# Editing a helical minibinder against glycine cleavage system H protein

The starting design was a 64-residue minibinder that laid two helices against the glycine cleavage system H protein from Atribacterota.

Target sequence: MNIPKDLLYTPEHLWVKEENGAYRCGITDFAQEELGDLVYVELPKPNLTVKKGDKIGDVESIKTVSNLYSPISGVITEVNSLLENKPEVINQSPYEKGWICVIQSTQPEEVGQLLSSDDYNKVIQENK

Starting binder sequence: NREIRKIVEKIEERFDEYMAEFRKLLEEVKRNGGLEELYEELKQLYVRLRIRFKELMEEIEERL

All structures and binding outcomes here were computed, and none was tested by experiment.

On the binder's first helix, Arg23 and Leu26 rested against target Ile62, a loop residue. Arg23 also formed a salt bridge with target Glu60, and Lys30 formed one with target Asp37.

On the second helix, binder Tyr39 hydrogen-bonded to that same aspartate, while Lys43 paired with its charge. Binder Lys43, Tyr46 and Val47 gathered around target Val39, on a strand. Binder Tyr46 and Arg50 made polar contacts with target Glu60, and Arg50 also leaned on target Tyr40. Farther along, the binder met a helical patch of the target: Val47 touched target Asn85 and Pro87, Ile51 touched target Asn85, and Lys54 formed a salt bridge with target Glu84.

## Candidate 1: R23M, K30L and I51R

Once R23M, K30L and I51R were made, the predicted interaction with the target was severely undermined. Binder Arg23 and Lys30 had paired with target Glu60 and Asp37, which neither methionine nor leucine can do. The remaining edit put a long, charged side chain where Ile51 had touched target Asn85. The candidate could not be placed reliably on the target. Lost salt bridges are a plausible cause, but the edits were not tested separately.

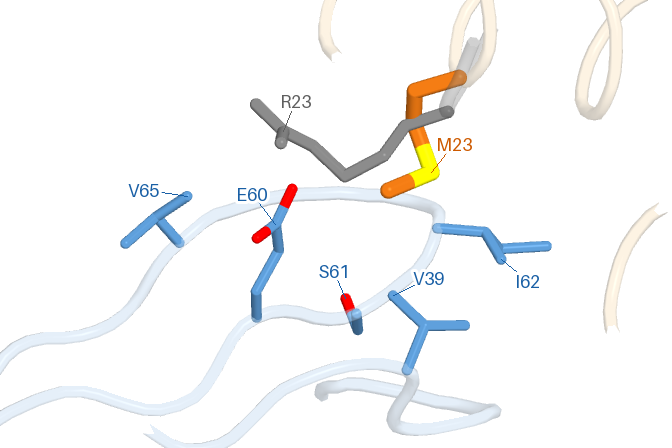
R23M is shown near target Val39, Glu60 and Ile62, with the old side chain in gray, the new one in orange and target residues in blue. In every panel, a dashed line is a polar contact in that particular model; only those that persist from model to model count as bonds in the text.

## Candidate 2: E9D

The E9D mutant was classified as roughly neutral for predicted affinity. Binder position 9, on the first helix, made no lasting target contact as either glutamate or aspartate. Shortening this side chain while keeping its charge presumably changed little, and the starting design remained the running best.

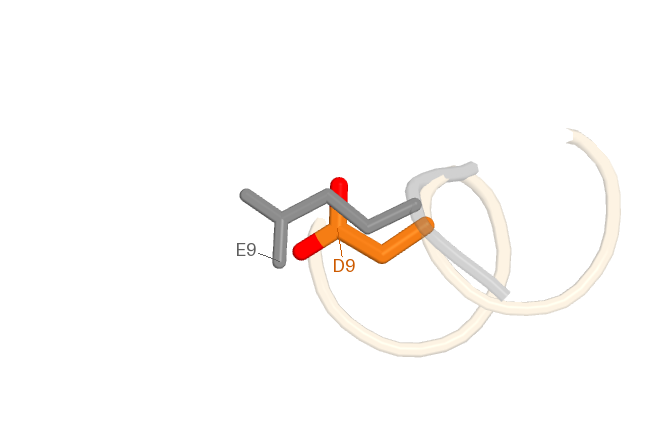
E9D is shown with no target residue close enough to be drawn.

## Candidate 3: L26F, K43M and Y46H

Together, L26F, K43M and Y46H were expected to weaken the complex greatly. No dependable bound arrangement emerged, so any explanation rests on the old contacts. Methionine could not keep the salt bridge from binder Lys43 to target Asp37. Histidine, shorter than tyrosine, may have failed to reach target Glu60, and phenylalanine may have crowded target Ile62. Any of these could have contributed.

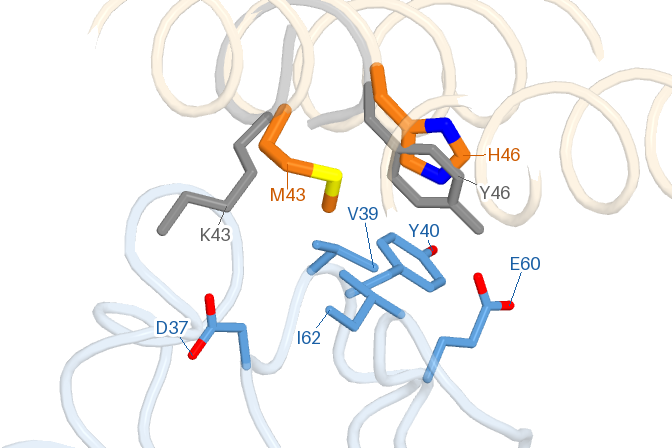
Y46H and K43M are laid onto the earlier design's pose, near target Asp37, Val39 and Glu60.

## Candidate 4: L26V

The L26V variant was predicted to bind the target worse. Binder Leu26 had sat against target Ile62, whereas the shorter valine only grazed it. New contacts from binder Tyr39 to target Ile62 and from binder Ile51 to target Glu84 did not make up the difference. Since both leucine and valine are hydrophobic, reach probably mattered here, although valine is also less comfortable in a helix.

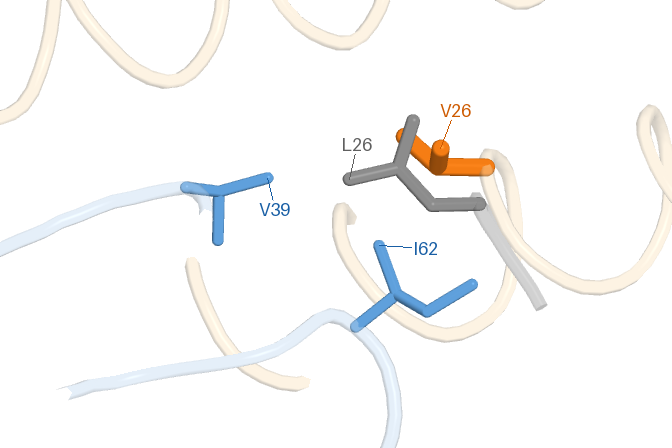
L26V is shown beside target Val39 and Ile62.

## Candidate 5: L26P

With L26P in place, the modelled interaction was badly undermined. Where binder Leu26 had met target Ile62, no new contacts could be assigned, because the binder's placement became uncertain. Proline lacks the backbone amide hydrogen that a helix uses for hydrogen bonding, so it may have distorted the first helix as well as removing leucine's packing.

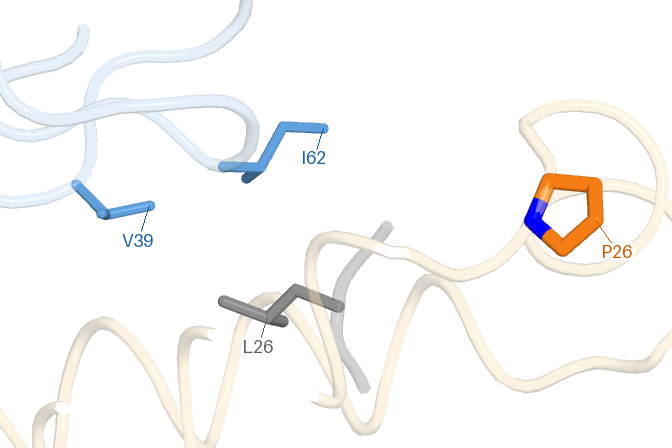
L26P is laid onto the earlier design's pose, beside target Val39 and Ile62.

## Candidate 6: Y39W

The prediction classed Y39W as strongly affinity-reducing. Binder Tyr39 had lain against target Asp37 and hydrogen-bonded to it, and the tryptophan variant had no trustworthy docked position. Tryptophan is still aromatic, but it is bulkier and lacks the hydroxyl, so it probably could not reproduce tyrosine's fit against this loop.

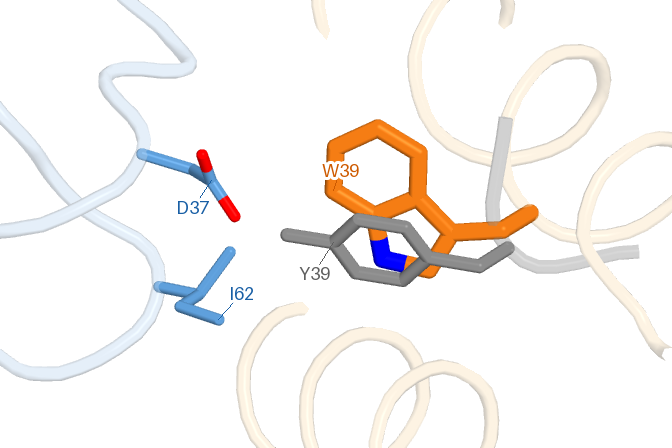
Y39W is shown with target Asp37 and Ile62.

## Candidate 7: R23F, E27F and R50E

The combination of R23F, E27F and R50E was expected to leave the complex much weaker. Binder Arg23 and Arg50 had both paired with target Glu60. One became uncharged and the other negative, which would tend to repel that glutamate. Binder Glu27, which had only brushed target Ile62 and Lys63, became a bulky ring. The binding geometry was left unresolved, and the loss could not be pinned on one edit.

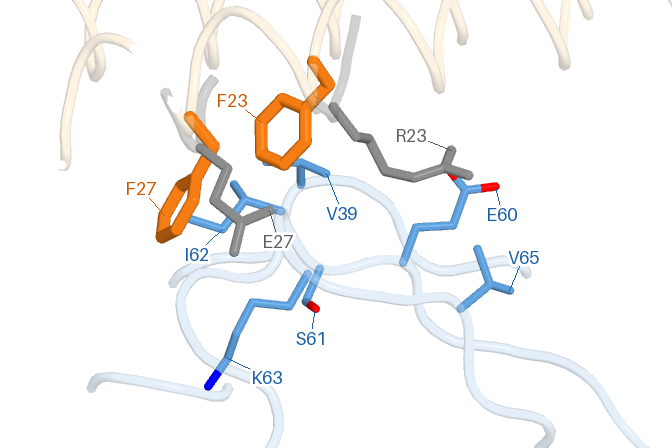
R23F and E27F are laid onto the earlier design's pose, near target Glu60, Ile62 and Lys63.

## Candidate 8: I51V, E55H and E58D

The variant carrying I51V, E55H and E58D was predicted to bind better. On the second helix, binder Ile51 had touched target Asn85, whereas Val51 settled against target Tyr40 and Glu84. Binder Glu55 had lacked a steady partner, but His55 hydrogen-bonded to target Glu84. Position 58 made no lasting contact before or after, and binder Tyr39 picked up a contact with target Ile62.

Replacing an acid with a hydrogen-bond donor near a target glutamate makes chemical sense, though the repacking may have mattered as much. All three edits were carried forward in the new running best.

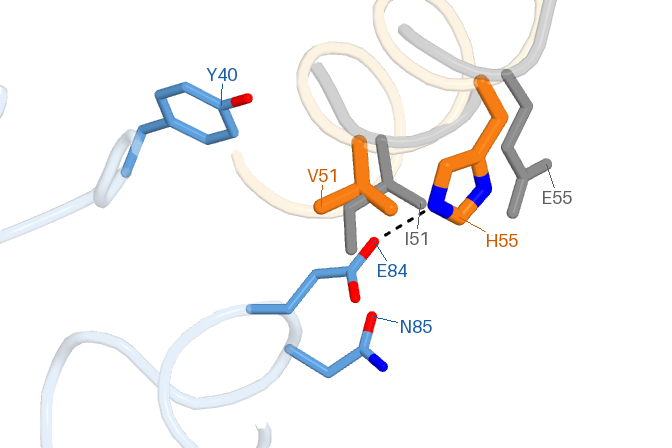
I51V and E55H are shown with target Tyr40, Glu84 and Asn85.

## Candidate 9: V47N

Once V47N was made, the computed interaction was strengthened. Binder Val47 had offered only packing, against target Val39, Asn85 and Pro87. Asn47 stayed against Pro87 and hydrogen-bonded to the target backbone at Val39 and Glu84. Binder Glu27 also came into firmer contact with target Ile62.

Asparagine's amide can both donate and accept hydrogen bonds, so it probably satisfied backbone groups that valine could only cover. A site occupied by a hydrophobic residue can still offer polar partners. The edit joined the running best.

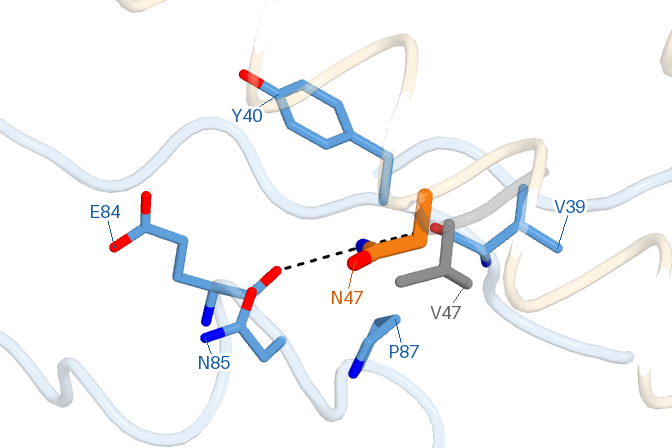
V47N is shown among target Val39, Glu84, Asn85 and Pro87.

## Candidate 10: D16K

The D16K mutant was classified as enhancing predicted affinity. Neither aspartate nor lysine at this first-helix position held a steady target contact, although binder Lys54, on the other helix, gained a salt bridge with target Glu42. A more positive binder may suit this acidic surface, but local contacts did not explain the gain. D16K was carried forward.

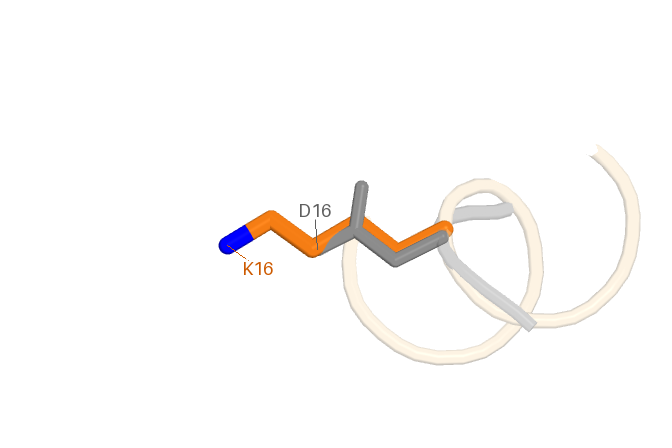
D16K is shown with no target residue near enough to appear.

## Candidate 11: N47V

N47V was expected to weaken the complex relative to the running best. Restoring valine kept the packing against target Val39, Asn85 and Pro87 but removed the hydrogen bonds to the target backbone. Binder Lys54 also lost its hold on target Glu42. This reversal supported the inference that the amide mattered, and Asn47 stayed.

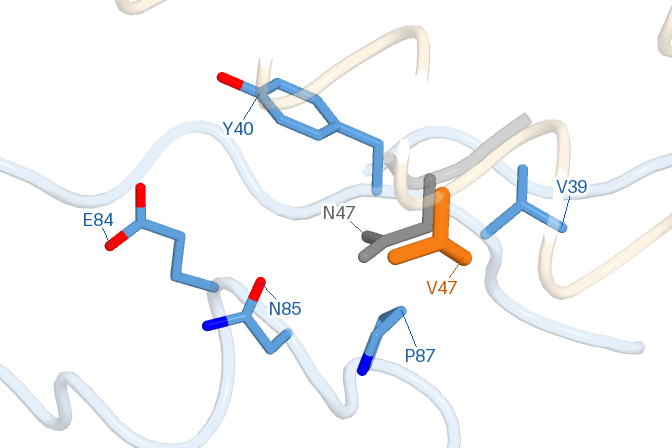
N47V is shown among target Val39, Glu84, Asn85 and Pro87.

## Candidate 12: R23H, Y46L and N47L

The variant with R23H, Y46L and N47L was modelled as binding far worse. Binder Arg23 and Tyr46 had engaged target Glu60, while Asn47 had bonded to the target backbone. Leucine side chains cannot form hydrogen bonds, and histidine is shorter than arginine and usually neutral. Those polar contacts were probably lost, but no reliable complex was available to inspect, and each edit's share remained unknown.

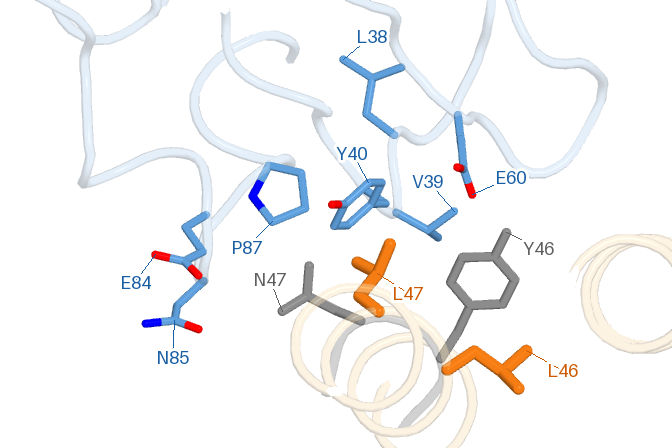
N47L and Y46L are laid onto the earlier design's pose, near target Val39, Glu60, Glu84 and Pro87.

## Candidate 13: Y39N

After Y39N, the predicted interaction was sharply undermined. Binder Tyr39 had still been resting on and bonding to target Asp37, while the variant found no convincing placement. Asparagine can donate a hydrogen bond but has much less reach and packing surface. Taken with Y39W, this suggested that the position needed tyrosine's particular combination of ring and hydroxyl.

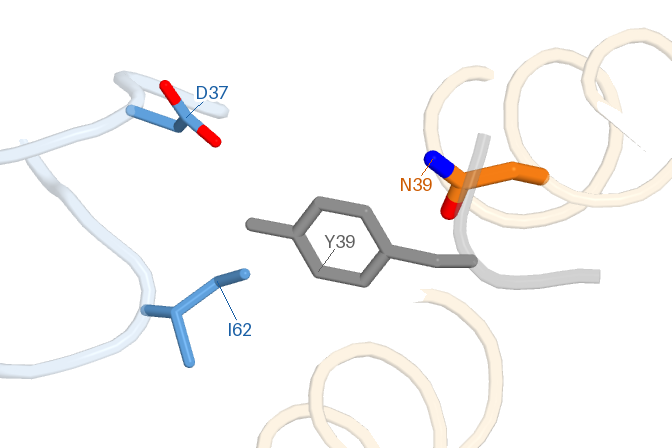
Y39N is shown with target Asp37 and Ile62.

## Candidate 14: E27L

The prediction classed E27L as approximately affinity-neutral. In the running best, binder Glu27 lay against target Ile62 and Lys63, and leucine kept only the Ile62 contact. Extra hydrophobic character beside this loop apparently brought no net benefit, and the edit was not kept.

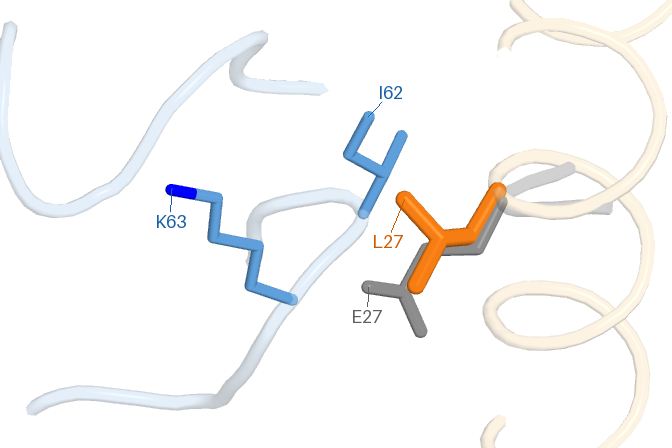
E27L is shown beside target Ile62 and Lys63.

## Candidate 15: E27S

E27S was expected to leave the strength of the complex about unchanged. Serine traded glutamate's packing for a hydrogen bond to the backbone of target Ile62, while binder Asn47 lost contact with target Asn85. These changes may have cancelled, or position 27 may simply have contributed little. The running best retained Glu27.

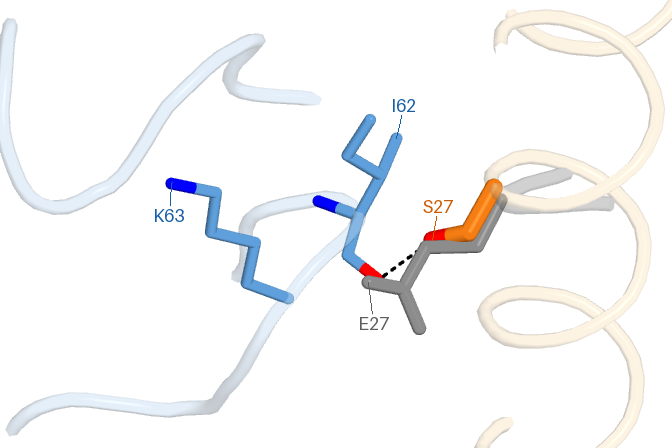
E27S is shown beside target Ile62 and Lys63.

## Candidate 16: N47I

The N47I variant was predicted to bind the target less well. Like valine, isoleucine nestled against target Val39, Asn85 and Pro87 without asparagine's backbone hydrogen bonds. Binder Lys54 again parted from target Glu42, and binder Arg23 shifted from target Ile62 to Val39. A larger hydrophobic group apparently could not substitute for the amide, and the edit was dropped.

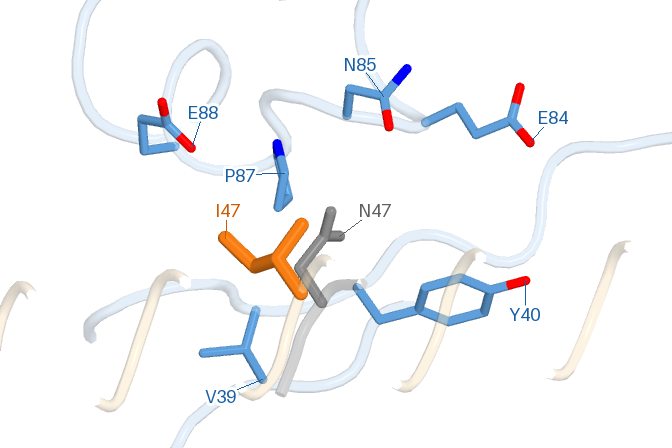
N47I is shown among target Val39, Glu84, Asn85 and Pro87.

## The design with D16K, V47N, I51V, E55H and E58D

The overall best was candidate 10. Its predicted binding was far better than that of the starting design, and its interface was modelled with confidence.

Final binder sequence: NREIRKIVEKIEERFKEYMAEFRKLLEEVKRNGGLEELYEELKQLYNRLRVRFKHLMDEIEERL

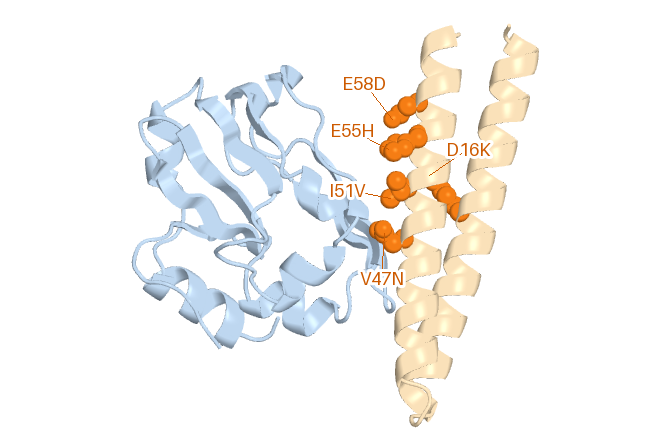
The whole final complex is shown with the target in pale blue, the binder in pale orange and the side chains that differ from the start as orange spheres.

## What this target wants from a binder

The predictions favored positive side chains facing the target's acids: binder Lys30 and Lys43 at target Asp37, Arg23 and Arg50 at target Glu60, and Arg50 and Lys54 at target Glu42. Binder Tyr46 linked target Val39 and Glu60. Support for these residues came from contacts and combined edits, so their individual importance remained uncertain.

Single edits gave clearer guidance. They favored leucine at binder position 26 to reach target Ile62, tyrosine at 39 to meet target Asp37, asparagine at 47 to bond with the target backbone, and lysine over aspartate at 16. Binder Val51 and His55, beside target Glu84, were favored as a group with Asp58, while position 27 tolerated quite different side chains.

The predictions argued against valine or proline at 26, tryptophan or asparagine at 39, and purely hydrophobic side chains at 47. They also disfavored combinations that stripped positive charges or hydrogen-bond donors from around target Asp37 and Glu60.